Designing an antibody Fv against an HTH DNA-binding domain-containing protein

A leucine on a β-strand, within reach of both antibody chains, is the landmark of this site on an HTH DNA-binding domain-containing protein. Basic residues follow it along the chain, and an acidic loop lies nearby. All structures and binding outcomes here are computed, not measured.

Target: MTNNNADNFYIERAKWLDYVHARRDFTHAEFRVAYFIVSKINPTDDCMWYSVKRIAKETPASLATVEKTIAKLDACRLILIGKRKIGRQTLDTYAFRMPLDAEDQAFKAEKKKRKKTGGRKRRVSKSEIRRVSKNET

Starting Fv: VH: EVQLVESGGGLVQPGGSLRLSCAASGFTLSSYSMSWVRQAPGKGLEWVANIFASSGDTYYLDSLKGRFTISRDNAKNSLYLQMNSLRAEDTAVYYCARPLYGGMRGFDPWGQGTLVTVSS VL: DIQMTQSPSSLSASVGDRVTITCRASQGIRYNLAWYQQKPGKAPKLLLYAASTLQSGVPSRFSGSGSGTDFTLTISSLQPEDFATYYCQQVFDIPYTFGQGTKVEIK

Co-folded model of the target and the binder:
């Protein structure tokens, strides 16, 4: 992964969007939210810090869809969630991250394993998604 | 190639002032957040200050607030640390470093460091 | 502020050994953790970010794991060039605090 300049940023962002677009576990609405989030990141700002409310308004998407999308992206380690203090306020910040080849292969193998078990697709439950996210706090 | 080169370190008496410089090459400094990190002799790394790329907001380690000022000069592609009211505990090697994605992808690159010694 | 505590403070190891260094945050930092290697007289070098992502040019014998408060750096087979001091850094919330360091010495 090279960090040479702004040109590499736009190439990486395009690859990230293609990856998320190809995944079957994101809905059309969730992809629209993911697109909006990374479209507001640029090399100058290093990240974006729109509130969930503002993301919902400007995508547009429901608040629930935005929160669910952020949680899914975080669980897949496709975004980095940080903090920024502005005056007395603390805002969440978002940056994109392409998963490692090993992580991507493990995810695809897990998906294939679920398909092979007679077509019963085990949905990742809310508790499993939240447990992964909570382990980071 | 991407490089950071610090200068301006030296010996200074307590209560004195010193201005450190960090020249960037291979990238546009104003397009990135920038940090100063210091290391007292034989000790660990201590983050000092940050300036954010687009907003220009500055943040400091609380104990240094009011004494140190981070700034940049886009025309010279350079970062600065103005250090005032220096104390013996400010003796350290001072590094400039580039936080990637606000630091979320770590700090890379680092300069070679410049030594500041505060002694009578 | 978020304190970062590394363990051990130092260790002795032989070439070929598996080395494990831990880092604990005083509060949850998600996976916003970087690892650095520093050799005497040199600047720190970024090894890993996002807890487990190798920086470009870093050998695959380095690996990282963890999230939340507990993190691990592993060197699977120690090489002569790996004798150095290692630092973790949280990058979740400013100030971006470092651990106190772990010195890895030749046995």
């Amino acid at each position: 992964m090279t960090n040479n300049n702004a040109d590499n940023f736009y190439i990486e962002r395009a690859k990230w969007l293609d990856y998320v677009h190809a995944r079957r576990d994101f809905t059309h609405a969730e992809f629209r939210v993911a697109y909006f989030i990374v479209s507001k990141i640029n090399p100058t700002d290093d990240c974006m810090w729109y509130s969930v409310k503002r993301i919902a308004k400007e995508t547009p998407a429901s608040l629930a869809t935005v929160e669910k999308t952020i949680a899914k992206l975080d669980a897949c380690r496709l975004i980095l969630i940080g903090k920024r203090k502005i005056g007395r306020q603390t805002l969440d910040t978002y940056a994109f991250r392409m998963p490692l080849d090993a992580e991507d292969q493990a995810f695809k193998a897990e998906k294939k394993k679920r398909k092979k078990t007679g077509g019963r697709k085990r949905r990742v439950s809310k508790s499993e998604i939240r447990r992964v996210s909570k382990n980071e706090t | 190639e991407v490089q950071l080169v610090e200068s301006g370190g030296g010996l200074v008496q307590p209560g004195g002032s010193l201005r450190l410089s960090c020249a960037a090459s291979g990238f546009t400094l104003s397009s990135y957040s920038m940090s100063w990190v210091r290391q007292a002799p034989g000790k660990g790394l201590e983050w000092v200050a940050n300036i954010f790329a687009s907003s220009g907001d500055t943040y400091y380690l609380d104990s240094l607030k009011g004494r140190f000022t981070i700034s940049r000069d886009n025309a010279k592609n350079s970062l600065y640390l103005q250090m005032n009211s220096l104390r013996a505990e400010d003796t350290a090697v001072y590094y400039c470093a580039r936080p990637l994605y606000g630091g979320m992808r770590g700090f890379d690159p680092w300069g070679q460091g410049t030594l500041v010694t505060v002694s009578s | 502020d978020i304190q970062m505590t590394q363990s051990p403070s130092s260790l002795s190891a032989s070439v070929g050994d598996r080395v494990t260094i831990t880092c604990r945050a005083s509060q949850g930092i998600r996976y916003n953790l970087a690892w650095y290697q520093q050799k005497p007289g040199k600047a720190p070098k970024l090894l890993l970010y996002a807890a487990s992502t190798l920086q470009s040019g870093v050998p695959s014998r380095f690996s990282g794991s963890g999230s939340g408060t507990d993190f691990t750096l592993t060197i699977s087979s120690l090489q002569p060039e790996d004798f150095a001091t290692y630092y973790c850094q949280q990058v979740f919330d400013i100030p971006y605090t470092f651990g106190q360091g772990t010195k890895v010495e030749i046995k």

Numbering is sequential along each chain. H: and L: mark the antibody's heavy and light chains, and unprefixed residues are the target's. Each trial modifies the baseline, the best design so far.

Trial 1. L:Y31S and L:F92M replace two aromatics. L:Y31 lies against R77 and L80 and hydrogen-bonds to the I79 backbone, while L:F92 covers G82 and K83 and pairs with the K83 backbone. Predicted binding deteriorates sharply. No reliable pose emerges, perhaps because neither a short serine nor a flexible methionine supplies a ring's broad surface.

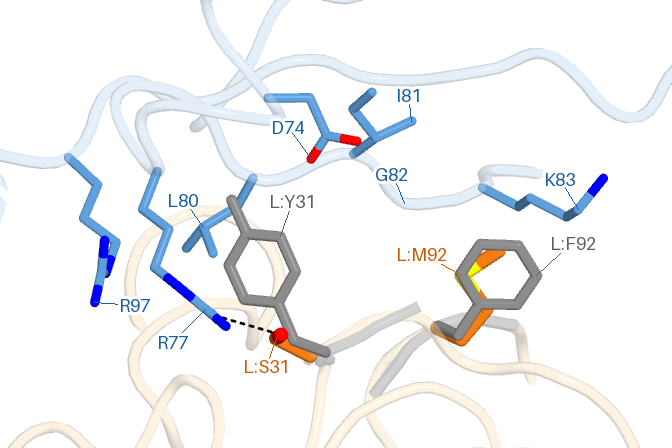
L:Y31S and L:F92M near R77, L80, G82 and K83, with old side chains gray, new ones orange and target residues blue. Dashes in these pictures mark polar contacts in a single prediction; some don't hold up in repeat predictions, and the text doesn't count them.

Trial 2. The changes are H:S55D, L:G28N, L:N32I and L:D93P. H:S55 hydrogen-bonds to R84 and L:N32 to the I81 backbone, L:D93 rests on K83, and L:G28 has no steady partner. There is reason to expect much weaker binding. The model cannot place this variant confidently. Isoleucine's side chain cannot hydrogen-bond and proline may distort CDR-L3, but neither effect is isolated.

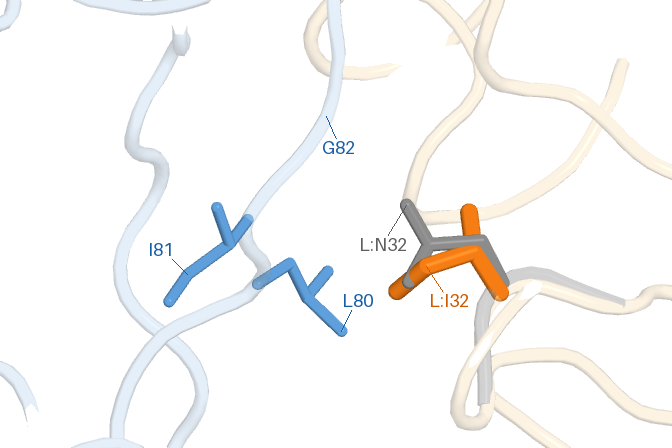
L:N32I beside L80, I81 and G82, with the variant laid onto the earlier design's pose.

Trial 3. This trial combines H:Y101S, H:R105H, L:Y31R and L:V91A. H:Y101 sits against F9, D46, A95 and F96, and H:R105 forms a salt bridge with E12 and bonds to the F96 backbone. L:Y31 covers R77 and L80, while L:V91 makes no regular contact. The predicted outcome is a large loss. With no dependable pose, I suspect the removal of both tyrosines, and the positive charge brought toward R77.

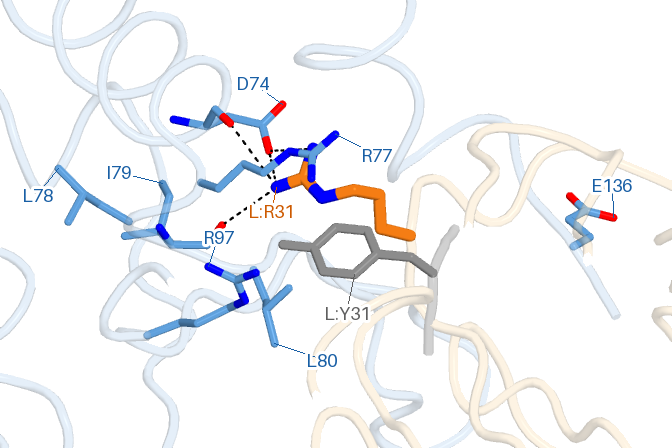
L:Y31R among D74, R77, I79 and L80.

Trial 4. H:L100I alters a residue with no steady contact, and L:T53V alters one that hydrogen-bonds to R97 and touches the target's L100. The complex is likely looser than with the baseline. Its pose is uncertain. Valine keeps threonine's shape without the hydroxyl, which may matter beside an arginine, although the isoleucine could equally disturb CDR-H3.

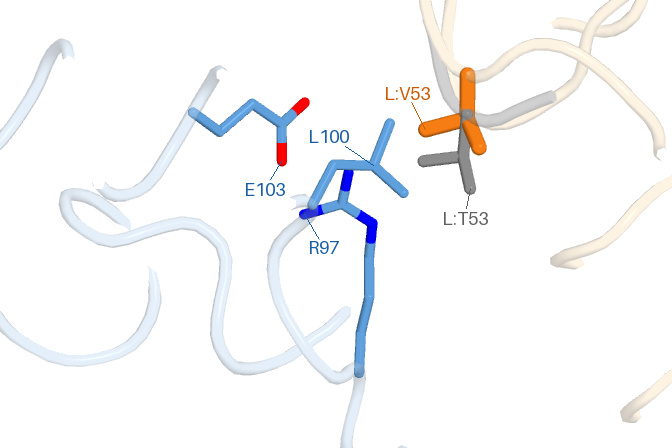
L:T53V near the target's R97, L100 and E103.

Trial 5. Next come H:S31G, H:Y101E, H:M104A and H:D108E. H:S31 grazes P43 and T44, H:Y101 occupies the patch around F9 and F96, H:M104 contacts C47, L80 and T93, and H:D108 has no steady partner. Predicted affinity declines steeply. No convincing pose is found. Glutamate would put a negative charge beside D46 on a mostly nonpolar patch, and alanine is probably too short to cover L80.

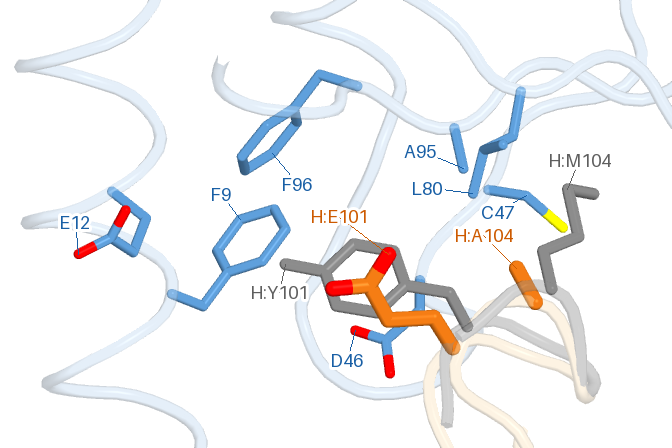
H:Y101E and H:M104A with F9, D46, C47, L80 and F96.

Trial 6. L:G28N accompanies L:R30F. The glycine has no regular partner, while the arginine forms a salt bridge with D74 and leans on I81. In short, binding is likely much worse. The pose is unresolved. Phenylalanine cannot pair with D74, but L:G28N also appeared in trial 2, so the loop may need its glycine.

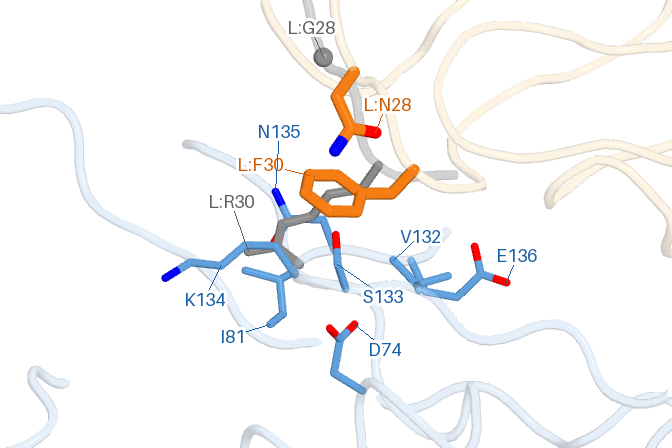
L:R30F and L:G28N near D74, I81 and residues V132 to E136.

Trial 7. H:M104L and L:F92W exchange hydrophobic side chains, the methionine on C47, L80 and T93 and the phenylalanine on G82 and K83. Predicted binding improves, and this becomes the baseline. H:L104 lies along L80, I81 and G82, and L:W92 covers G82 and K83 without the earlier backbone bond. L:Y31 gains hydrogen bonds to D74 and the I81 backbone, while L:R30 leaves I81. A less flexible leucine and a wider ring may fit the strand better, with glycine leaving room for the ring, but their contributions cannot be separated.

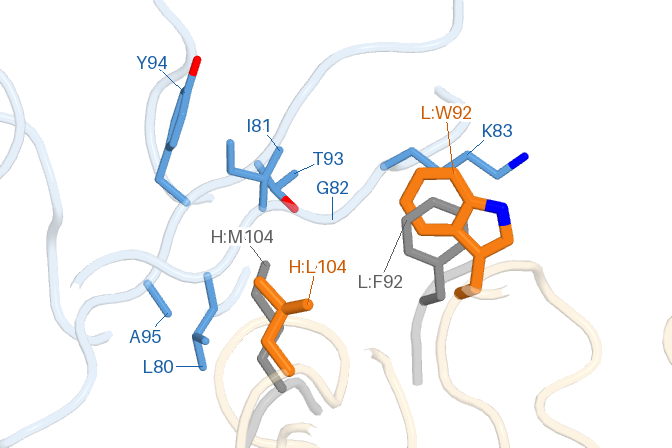
H:M104L and L:F92W along L80, I81, G82 and K83.

Trial 8. H:Y32L and H:Y101F replace two tyrosines. H:Y32 brushes P43 and D45, and H:Y101 by now rests on C47 and A95. There is reason to expect stronger binding, so both changes carry forward. H:F101 contacts F9, D46, A95 and F96, as the starting tyrosine did. H:L32 has no steady contact, and a bond from the L:G66 backbone to R77 disappears. Without a hydroxyl to accommodate, the ring plausibly settles more easily into this nonpolar patch, though H:Y32L may contribute.

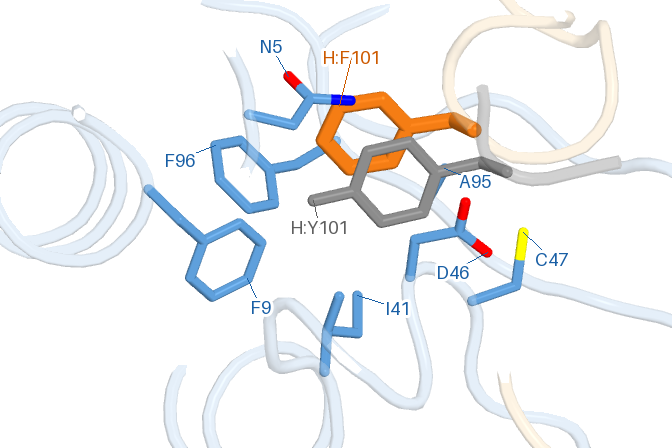
H:Y101F among F9, D46, C47, A95 and F96.

Trial 9. The changes are H:S54D, H:L100S, H:F101R and L:S52Q. H:S54 hydrogen-bonds to D45 and touches W49, H:L100 skims N5, H:F101 fills the aromatic patch, and L:S52 hydrogen-bonds to R77. The predicted outcome is a heavy loss. H:R101 forms salt bridges with E12 and D46 but gives up F9, A95 and F96. H:D54 sits close to the like-charged D45, H:S100 has no steady contact, and L:Q52 trades R77 for T137. The new salt bridges apparently cannot offset the repulsion and lost packing.

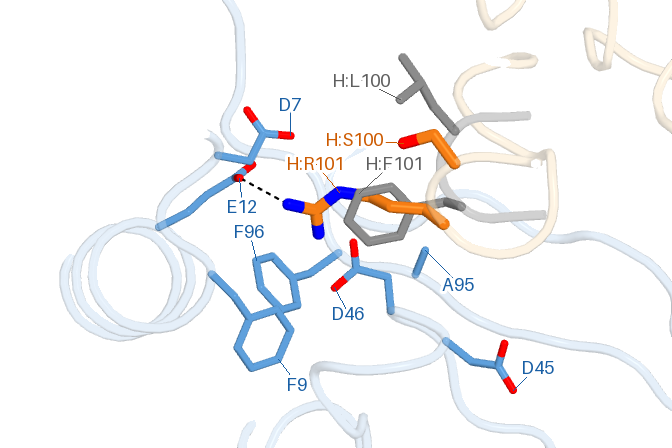
H:F101R and H:L100S near F9, E12, D45, D46 and F96.

Trial 10. H:S33H enlarges a serine that grazes D46, and L:W92Y changes the ring over G82 and K83. The complex is likely far looser than with the baseline. Yet H:H33 bonds to the D45 backbone, L:Y92 keeps the packing and restores the K83 backbone bond, and L:Y31 and L:T53 regain hydrogen bonds. H:L104 does lose I81 and G82, and H:S54 loses W49, but the contacts do not explain so large a drop.

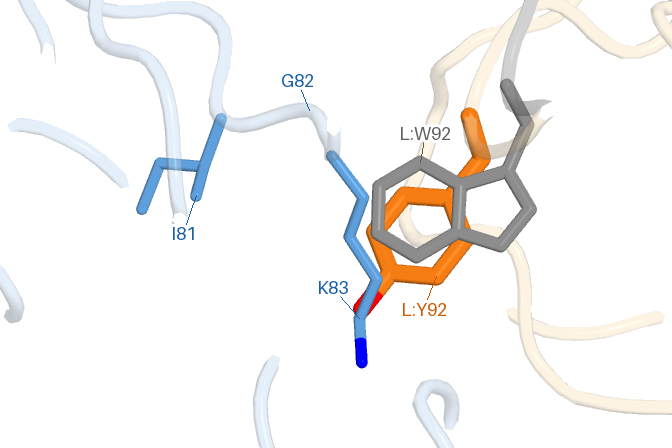
L:W92Y against I81, G82 and K83.

Trial 11. This trial combines H:T28I, H:Y59D, H:L100S and H:R105H. H:T28 has no steady partner, H:Y59 lies on K85 and bonds to its backbone, H:L100 skims N5, and H:R105 engages E12 and the F96 backbone. Predicted affinity improves, giving a new baseline. The pose shifts: H:D59 forms a salt bridge with R84, and H:H105 keeps the F96 bond without E12. H:S100 grazes D46, and H:I28 stays clear. H:F52 gains C47 and W49, which H:S54 leaves, and H:S31 settles on T44. The charge pairing and broader packing could explain the gain. H:L100S and H:R105H each appeared in a losing trial, a reminder that grouped changes cannot be judged individually.

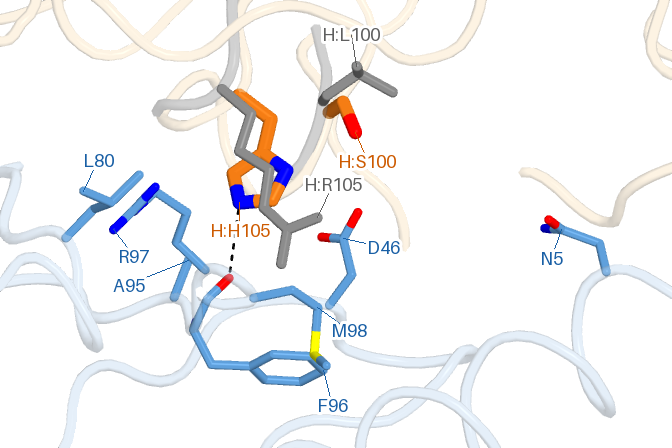
H:R105H and H:L100S near N5, D46, F96 and R97.

Trial 12. Next are H:L32Y, H:P99R, H:H105F and L:I94P. H:L32 now rests on D46, H:P99 has no regular contact, H:H105 bonds to the F96 backbone, and L:I94 brushes R84. In short, binding is likely much worse. No trustworthy pose results. Phenylalanine lacks the hydrogen-bonding nitrogens of histidine and arginine, and removing one proline while adding another could reshape both CDR3 loops.

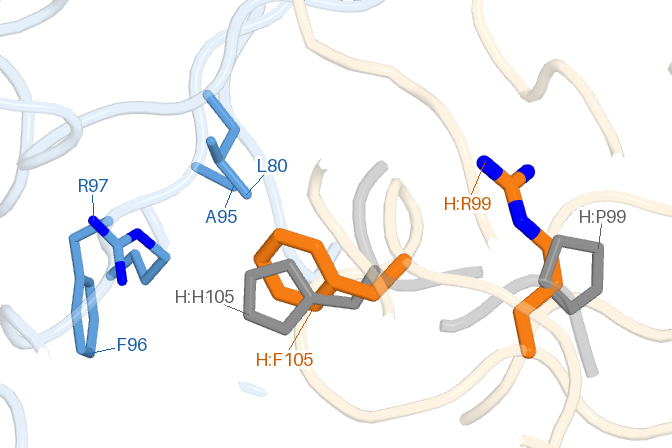
H:H105F and H:P99R near L80, A95, F96 and R97.

Trial 13. H:D57N and H:P99R join two reversions, H:F101Y and H:H105R. H:D57 touches I86 and bonds to the G87 backbone, H:F101 covers its patch and bonds to D46 through its backbone, and H:H105 holds F96. H:P99 has no steady partner. Predicted binding deteriorates badly. The model finds no firm pose. Both restored residues served in earlier baselines, so suspicion falls on H:P99R, shared with trial 12, or H:D57N, though the reversions may not suit the shifted pose.

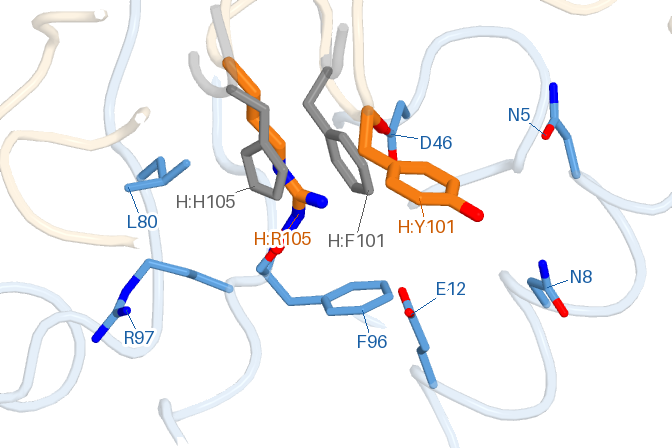
H:F101Y and H:H105R near E12, D46, F96 and R97.

Trial 14. The changes are H:L32Y, H:D57S, H:D59Y and H:L104R. H:L32 touches D46, H:D57 contacts I86 and G87, H:D59 pairs with R84, and H:L104 nestles against L80, I81, Y94 and A95. There is reason to expect far weaker binding. The pose is again uncertain. Arginine would push a charge onto a hydrophobic surface, and tyrosine cannot keep the R84 salt bridge, so either could be responsible.

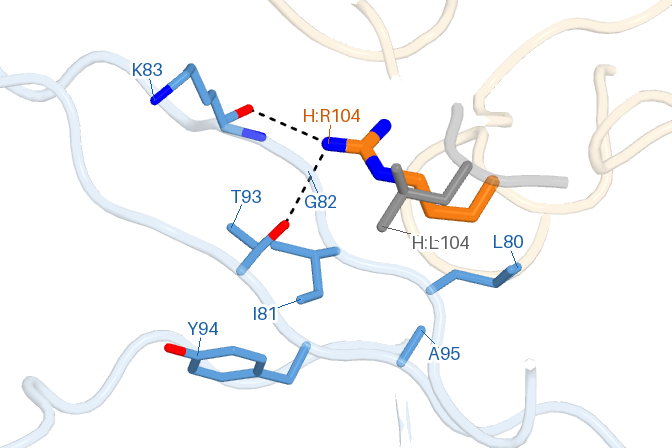
H:L104R among L80, I81, Y94 and A95.

The best design is that of trial 11, which has a confidently modelled interface and is predicted to bind far better than the start. It carries H:T28I, H:Y32L, H:Y59D, H:L100S, H:Y101F, H:M104L, H:R105H and L:F92W.

Final Fv: VH: EVQLVESGGGLVQPGGSLRLSCAASGFILSSLSMSWVRQAPGKGLEWVANIFASSGDTDYLDSLKGRFTISRDNAKNSLYLQMNSLRAEDTAVYYCARPSFGGLHGFDPWGQGTLVTVSS VL: DIQMTQSPSSLSASVGDRVTITCRASQGIRYNLAWYQQKPGKAPKLLLYAASTLQSGVPSRFSGSGSGTDFTLTISSLQPEDFATYYCQQVWDIPYTFGQGTKVEIK

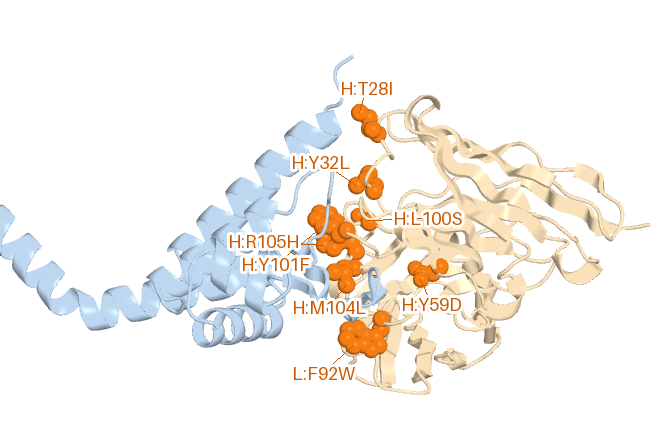
The whole final complex, with the target pale blue, the binder pale orange and side chains that differ from the start as orange spheres.

For this target, the predictions favor a hydrophobic center: phenylalanine at H:101 against F9, A95 and F96, leucine at H:104 on L80 and I81, and tryptophan at L:92 over G82 and K83. Aromatics flank it, with L:Y31 on R77 and L80, and H:F52 on C47, W49, R84 and I86. Around these they favor matched charges, pairing L:R30 with D74, H:D59 with R84 and L:D93 with K83, and hydrogen bonds from H:S54 to D45 and from L:N32, H:D57 and H:H105 to the target's backbone.

With the caution that every trial bundles changes, the predictions argue against small or charged side chains at H:101, H:104 and L:31, and against an acid facing D45. They also discourage nonpolar replacements for hydrogen-bonding residues, new prolines in CDR-L3, and replacing H:P99 or L:G28, which may shape their loops without touching the target.